Engineer: The target is an HTH araC/xylS-type domain-containing protein from Acrocarpospora, possibly just one domain of it.

Its sequence is: MTVVVIATHSPKWESEGKALAADLQAALGPTALRVEHIGSTSIPGMDAKPIFDLQVSVSDLDTAEQPLSAVLPELGFSDTTYFHDHVPAGYGDSPDAWRKRLWMRRDSVHPDVNLHIRQAGSPGERFALLFRDWFRAHPAAVPAYVEFKRSLAAIVADSATYTEVKNPVVDLVIVMAEEWARRTGWRP

The starting minibinder, 66 residues long, is: DDDDEEEDFLNFIKIALALRKLVKIYREDGKEDGDDEVIRALRRVMRILRRKFRKFGFFFRFARRR

Predicted complex (target, then binder):
């Protein structure tokens, strides 16, 4: 029942993710308008799979492909066939607005990384930053979300099933976070 | 076996309680009146999760035994 492993949050994850983001920013130069540490490892106290999520914001996904392909493999990243984010329930955007590219590093020497390439200003870029920032602003919510993840991991057989069942809950978090953003004036 | 099935059911209850706690913390932050969008989203999520768990067989096994 534990194919999905939820590790206890390490305080080193914040500093490691920050260093990864800085290194990627330097290596990618002007192609990377912004590099951010996102996802569960970027949130204090958030127990998670020990996989870093980083986001690179680009001006255009198609024109960024060549510069990224020139650099990312030398850093140990491999391209994948993932071309879209999950589109949250109730969003009216076309599926094309949720395009992304996903690169992965899985070399057993460096930390595992999911590297999300998204267009600046896209809903997927906003979604990732908002999820992170809402939990950072609501530390009391982190243990509740961890309990949800651990309880789900105890029931499901594999990582793909875990993700599929988790998606509606992530969508709920974003409904809450969007209301918060509107009320507080949060911006990406 | 019966211990595994009981544990799965208990974990689903923990999921439901955890999600309700998330929404409670959100509402305490500053949303106290009139806006039901988050509550409707929670109800939608619970319906989706129940359906997905039923699709994977989790609840039918427990429900039939209980």
């Amino acid at each position: 029942m534990t194919v999905v492993v939820i590790a206890t949050h390490s305080p080193k994850w914040e500093s490691e993710g920050k260093a990864l983001a800085a290194d990627l920013q330097a290596a990618l130069g002007p192609t990377a308008l912004r590099v951010e540490h996102i996802g569960s490892t970027s949130i204090p106290g958030m127990d998670a799979k020990p996989i870093f999520d980083l986001q690179v914001s680009v001006s255009d996904l198609d024109t960024a492909e060549q510069p990224l392909s020139a650099v990312l493999p030398e850093l140990g990243f491999s391209d994948t066939t993932y071309f879209h984010d999950h589109v949250p329930a109730g969003y009216g955007d076309s599926p094309d607005a949720w395009r992304k590219r996903l690169w992965m590093r899985r070399d057993s020497v460096h930390p595992d990384v999911n590297l999300h390439i998204r267009q600046a200003g896209s809903p997927g870029e906003r979604f990732a930053l908002l999820f992170r920032d809402w939990f950072r602003a609501h530390p009391a919510a982190v243990p509740a979300y961890v309990e949800f993840k651990r309880s789900l991991a105890a029931i499901v057989a594999d990582s793909a099933t875990y993700t599929e069942v988790k998606n509606p809950v992530v969508d709920l978090v974003i409904v809450m976070a969007e209301e918060w953003a509107r009320r507080t004036g949060w911006r990406p | 076996d019966d211990d595994d099935e009981e544990e799965d059911f208990l974990n689903f209850i923990k999921i439901a309680l955890a999600l309700r706690k998330l929404v409670k913390i959100y509402r305490e932050d500053g949303k106290e009146d009139g806006d039901d969008e988050v509550i409707r989203a929670l109800r939608r999520v619970m319906r989706i999760l129940r359906r997905k768990f039923r699709k994977f067989g989790f609840f039918f096994r427990f429900a039939r035994r209980r």

What is the site like?

Analyst: It is mostly helical. Target Phe148, Leu152, Ile155, Val165, Pro168, Val169, Leu172 and Met176 form a hydrophobic surface, bordered by His138, Glu164, Glu179 and Arg183. The binder covers it mainly with its first two helices. All structures and binding changes here are computational predictions, not observations.

Engineer: How does the candidate A18G/V45E fare?

Analyst: It ranks worse than the start. Binder Gly18 loses alanine's contacts with target Glu147 and Phe148, while binder Glu45 gives up target Val169 and sits near Asp171. Lost packing and charge repulsion are both plausible causes.

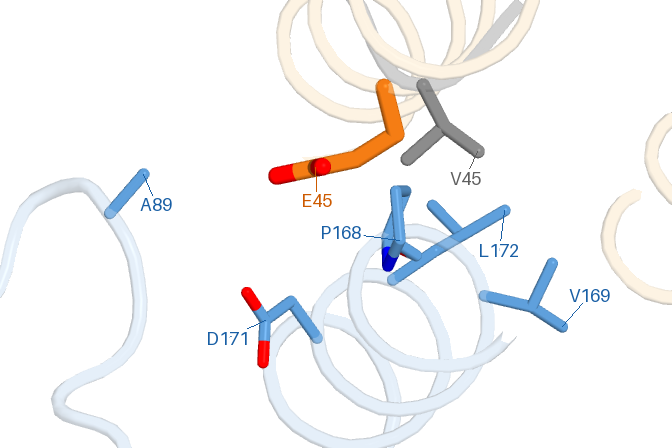
V45E near target Pro168, Val169, Asp171 and Leu172, with the old side chain gray, the new one orange and target residues blue. Dashes in these pictures mark polar contacts in a single prediction; only those that persist from model to model count as bonds in the text.

Engineer: What about I15L/L22D, in the first helix?

Analyst: It ranks far worse, and no reliable bound arrangement emerges. Binder Leu22 originally rests against target Ala141, Ala144 and Tyr145. Burying aspartate there is probably costly, though I15L may contribute.

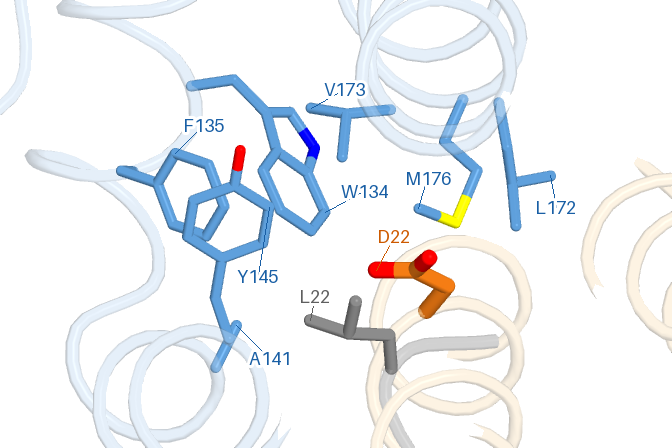
L22D, laid onto the earlier pose, near target Trp134, Ala141 and Tyr145.

Engineer: And I25L/L49P?

Analyst: This is predicted to be strongly deleterious, with no dependable placement of the binder. Originally, its Ile25 meets target Ala140 and Ala141, and its Leu49 meets Val165 and Val169. Proline likely disrupts the second helix, but the mutations are not separated.

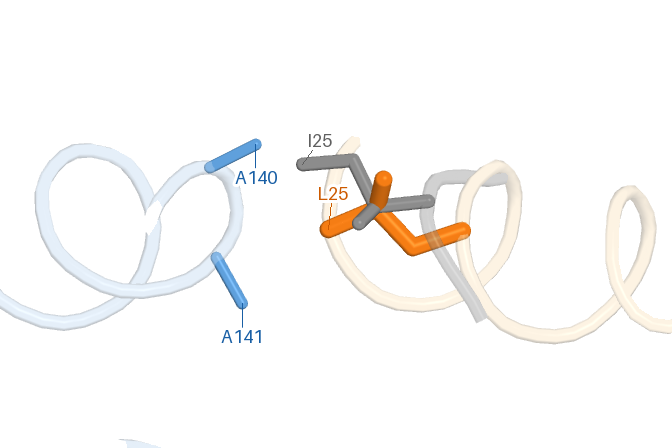
I25L beside target Ala140 and Ala141.

Engineer: What does Y26F/D29E do?

Analyst: It is predicted to be neutral. Binder Phe26 keeps tyrosine's contacts with target Met176 and Glu179, suggesting the hydroxyl is dispensable. Binder Glu29 retains the hydrogen bond to target His138 but loses the salt bridge to Arg183.

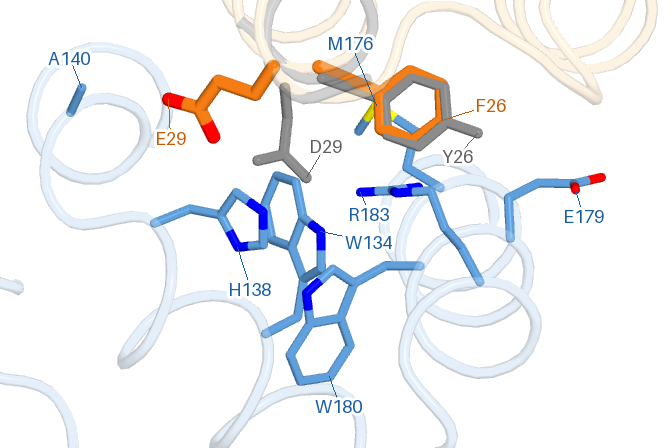
Y26F/D29E with target His138, Met176, Glu179 and Arg183.

Engineer: How does K21L/G30D compare?

Analyst: The modelled interaction gets weaker. Binder Leu21 touches target Ala144 just as lysine does. In the binder's loop, Asp30 replaces a glycine that grazes target Arg183 and brings negative charge near Glu179, which may repel it.

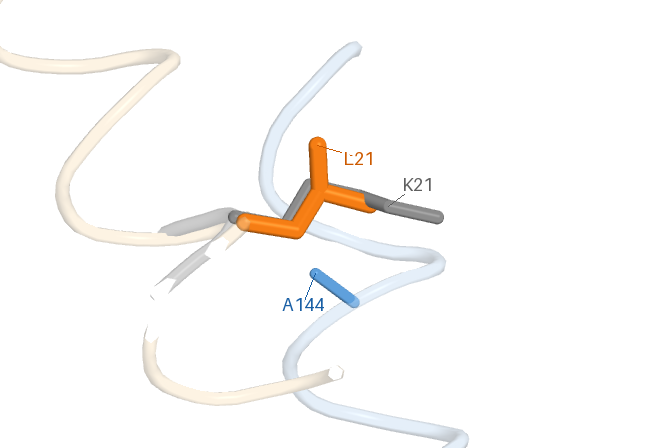
K21L beside target Ala144.

Engineer: What happens with I15V/Y26L?

Analyst: It is predicted to destabilize the complex greatly, leaving no trustworthy structure. In the current lead, binder Ile15 contacts target Phe148, Ser151 and Leu152, and binder Tyr26 contacts Met176 and Glu179. Shrinking both may remove too much packing along the first helix.

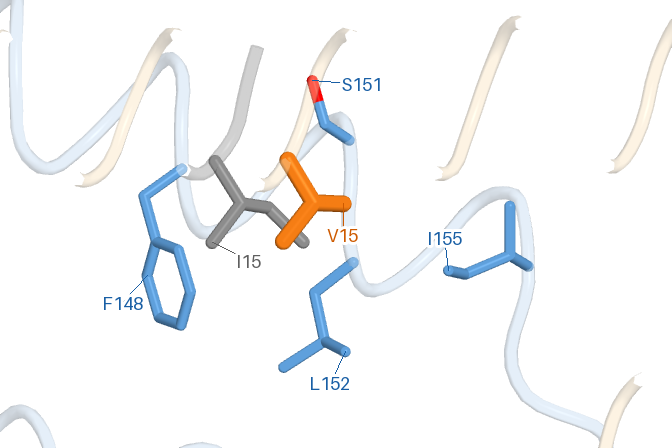
I15V among target Phe148, Ser151, Leu152 and Ile155.

Engineer: And I15M/E37A?

Analyst: This ranks better and becomes the current lead, so both mutations carry forward. Binder Met15 keeps isoleucine's partners and also reaches target Ile155, as a longer, flexible side chain can. Binder Ala37 has little contact with target Val175, but removes glutamate's charge from near Glu179. Either change could explain the gain. Binder Leu22 also shifts from target Tyr145 to Trp134 and Met176.

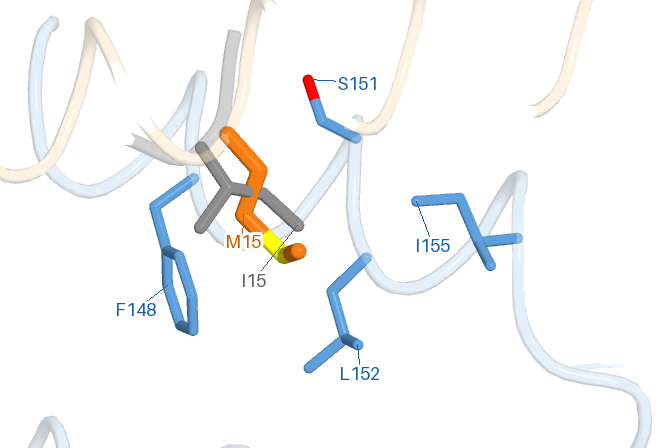
I15M among target Phe148, Ser151, Leu152 and Ile155.

Engineer: What does N11H/I48M do on that background?

Analyst: The ranking stays about level. Binder His11 adds target Ala154 to Ser151 and Ile155, and binder Met48 adds target Val165 to Pro168. The extra contacts bring no evident benefit, and neither mutation is kept.

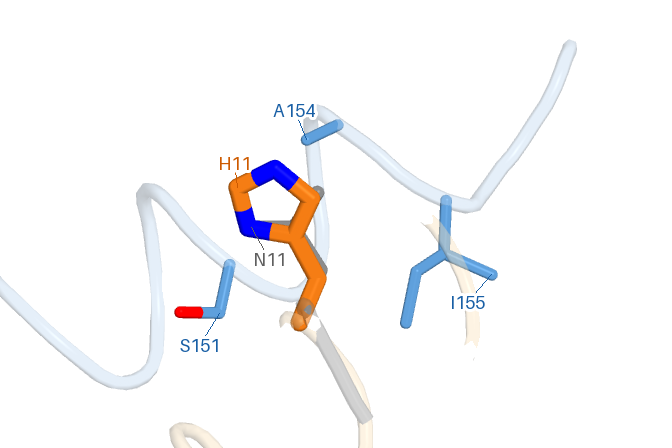
N11H beside target Ser151, Ala154 and Ile155.

Engineer: How about D29G/G30M?

Analyst: It is predicted to be deleterious. Binder Gly29 loses both the hydrogen bond to target His138 and the salt bridge to Arg183, although binder Met30 now leans on Arg183. Since the Glu29 candidate tolerates losing the bridge, the hydrogen bond or helix stability may matter more.

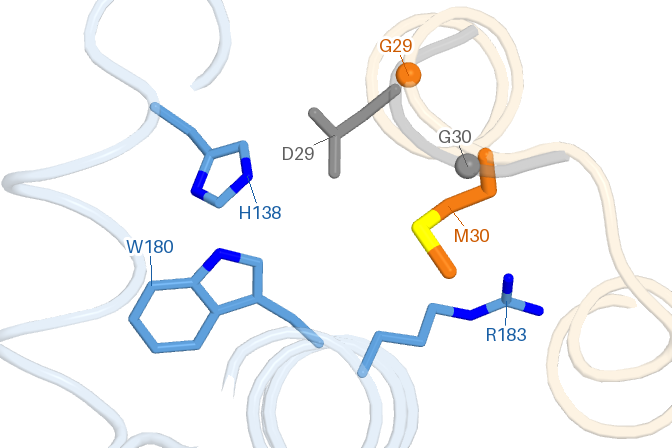
D29G/G30M with target His138, Trp180 and Arg183.

Engineer: What is the prediction for Y26L/K52Y?

Analyst: The modelled interaction is about unchanged, so the current lead stays. Binder Leu26 keeps target Met176 and trades Glu179 for Trp134, Leu172 and Val173. Binder Tyr52 replaces the salt bridge to target Glu164 with a hydrogen bond and adds packing on Thr161. Leucine's acceptability here points toward I15V in the earlier pairing, though the backgrounds differ.

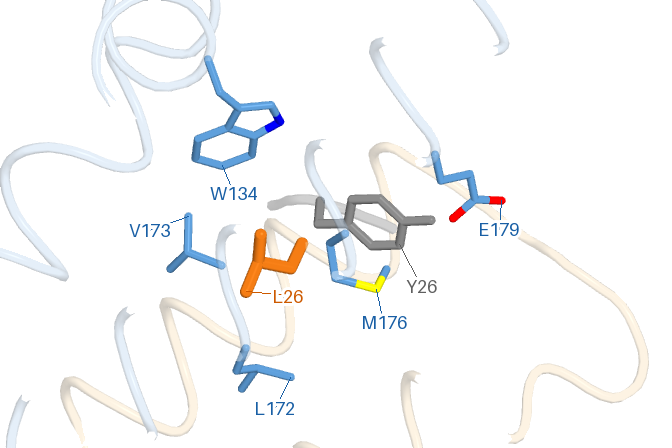
Y26L among target Trp134, Leu172, Val173 and Met176.

Engineer: And D33R/I48V?

Analyst: It ranks about the same. Binder Arg33, in a loop, loses aspartate's glancing contact with target Glu179. Binder Val48 still meets target Pro168 and adds Val165, so this position seems tolerant of different hydrophobic sizes.

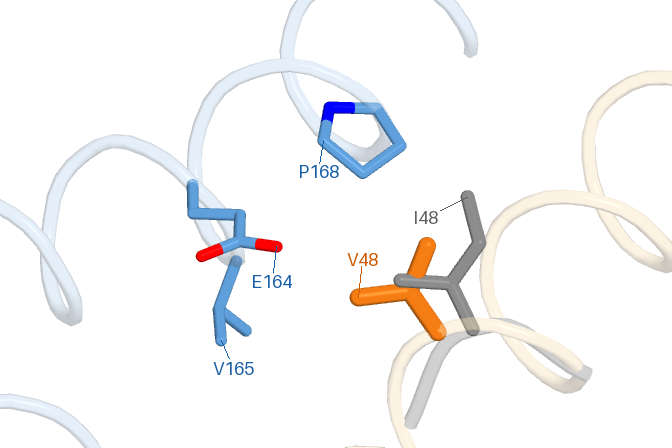
I48V near target Glu164, Val165 and Pro168.

Engineer: How does K14R/L22Y fare?

Analyst: The modelled interaction gets much weaker, and the binder's placement becomes uncertain. Its Lys14 only skims the target, whereas its Leu22 fits among target Trp134, Ala141, Ala144 and Met176. Tyrosine may be too bulky or polar there, although K14R cannot be excluded.

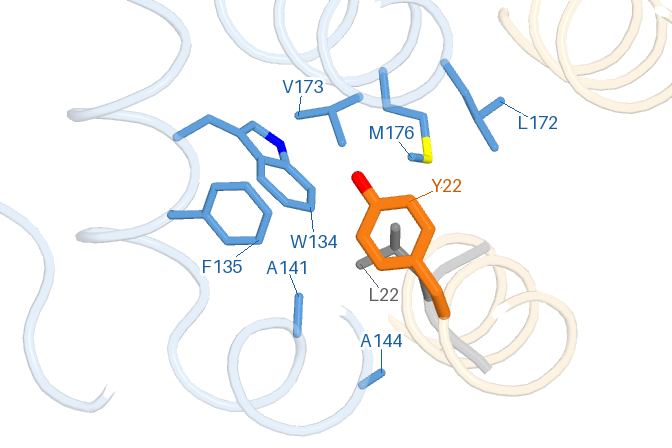
L22Y among target Trp134, Ala141, Ala144 and Met176.

Engineer: What about N11F/I25V?

Analyst: That candidate ranks worse. Binder Phe11 retains target Ser151 and Ile155, binder Val25 retains Ala140 and Ala141, and binder Lys21 even gains a salt bridge to target Glu147. The contacts do not explain the decline.

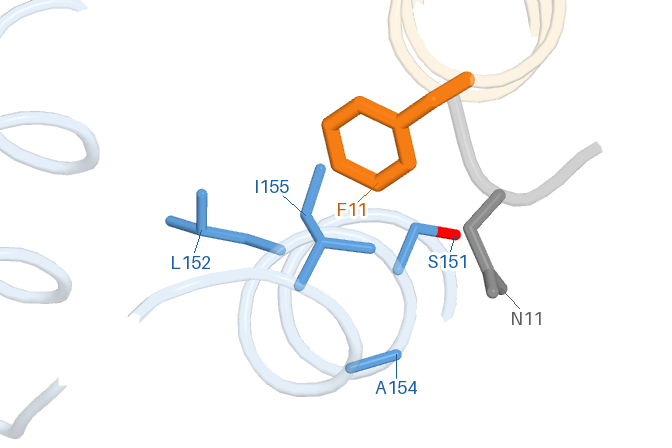
N11F beside target Ser151, Leu152, Ala154 and Ile155.

Engineer: And L19A/I48M?

Analyst: It is predicted to stabilize the complex, and both mutations join the current lead. Binder Ala19 gives up leucine's contacts with target Phe148 and Val169, while binder Leu49 now reaches Phe148 and binder Asp8 meets Ile155. Binder Met48 spans target Val165 as well as Pro168. The smaller alanine may let the helices settle differently. I48M also appears in a neutral pair, so the gain may need L19A or the combination.

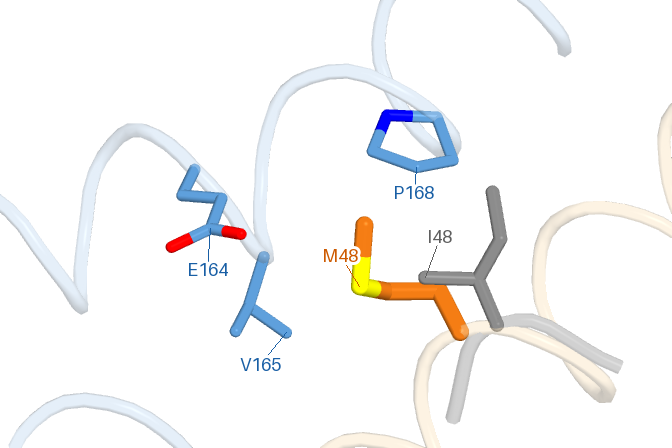
I48M near target Glu164, Val165 and Pro168.

Engineer: What does D8N/N11H do?

Analyst: Its predicted effect is neutral. Binder Asn8 touches target Ile155 as aspartate does, and binder His11 extends from target Ser151 to Ala154 and Ile155. Again, histidine's wider reach comes with no clear gain.

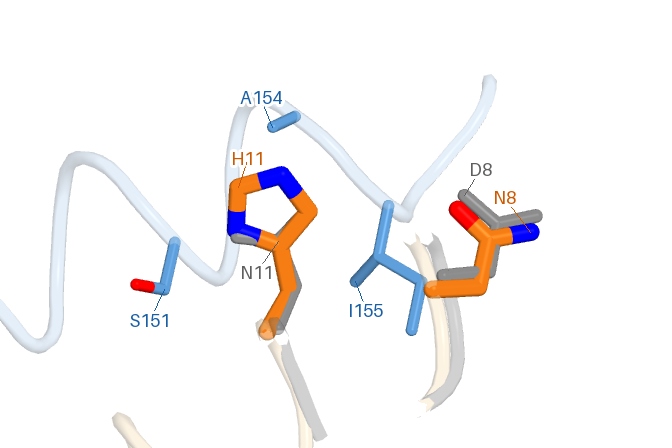
D8N/N11H beside target Ser151, Ala154 and Ile155.

Engineer: How about G30T/R66V?

Analyst: The ranking hardly moves. Binder Thr30 just brushes target Arg183, where glycine has no lasting contact, and binder position 66 has no stable partner with either side chain. Both seem peripheral.

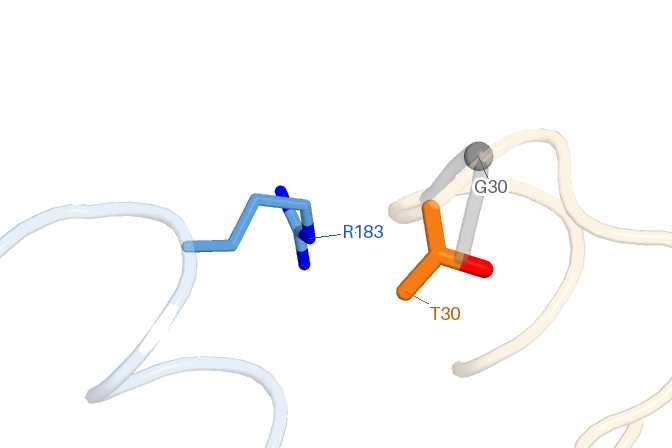
G30T near target Arg183.

Engineer: And D29E/G30T?

Analyst: This is predicted to be neutral too. Binder Glu29 again keeps the hydrogen bond to target His138 and drops the bridge to Arg183, which binder Thr30 only grazes. That supports the inference that the bridge is optional.

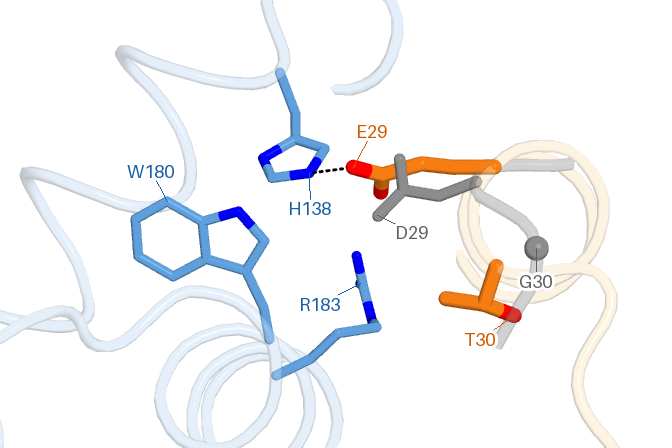
D29E/G30T with target His138, Trp180 and Arg183.

Engineer: Which design ranks best overall?

Analyst: The one carrying I15M/L19A/E37A/I48M, which ranks better than the start and has a confidently predicted interface.

Its sequence is: DDDDEEEDFLNFIKMALAARKLVKIYREDGKEDGDDAVIRALRRVMRMLRRKFRKFGFFFRFARRR

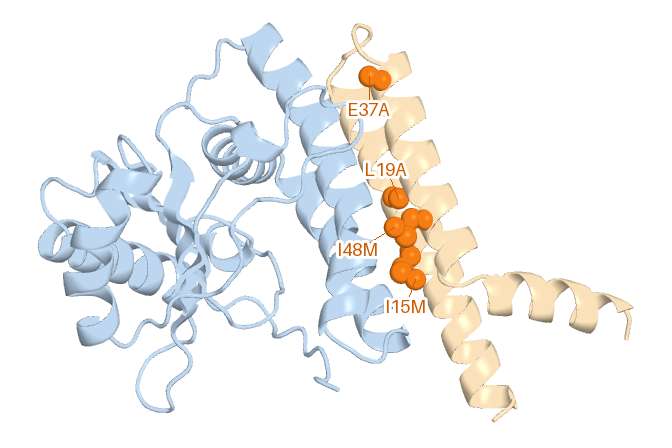
The final complex, with the target pale blue, the binder pale orange and the I15M/L19A/E37A/I48M side chains as orange spheres.

Engineer: What does this target want from a binder?

Analyst: The predictions favor two intact helices with a closely fitted hydrophobic face, though paired mutations leave individual roles uncertain. On the binder's first helix, that means Met15 against target Phe148, Leu152 and Ile155, alanines at 18 and 19, and Leu22 against target Ala141, Ala144 and Tyr145. Binder position 26 suits an aromatic against target Met176, or leucine in some settings, and position 29 suits aspartate or glutamate hydrogen-bonded to target His138.

On the second helix, they favor uncharged Ala37, with Val45, Met48 and Leu49 covering target Val165, Pro168, Val169, Leu172 and Phe148. Binder position 52 accepts lysine or tyrosine as a partner for target Glu164.

They disfavor candidates with aspartate or tyrosine at binder position 22, valine at 15, glycine or proline in the contacting helices, or added acids near target Asp171 and Glu179. Extra contacts alone do not reliably improve predicted binding.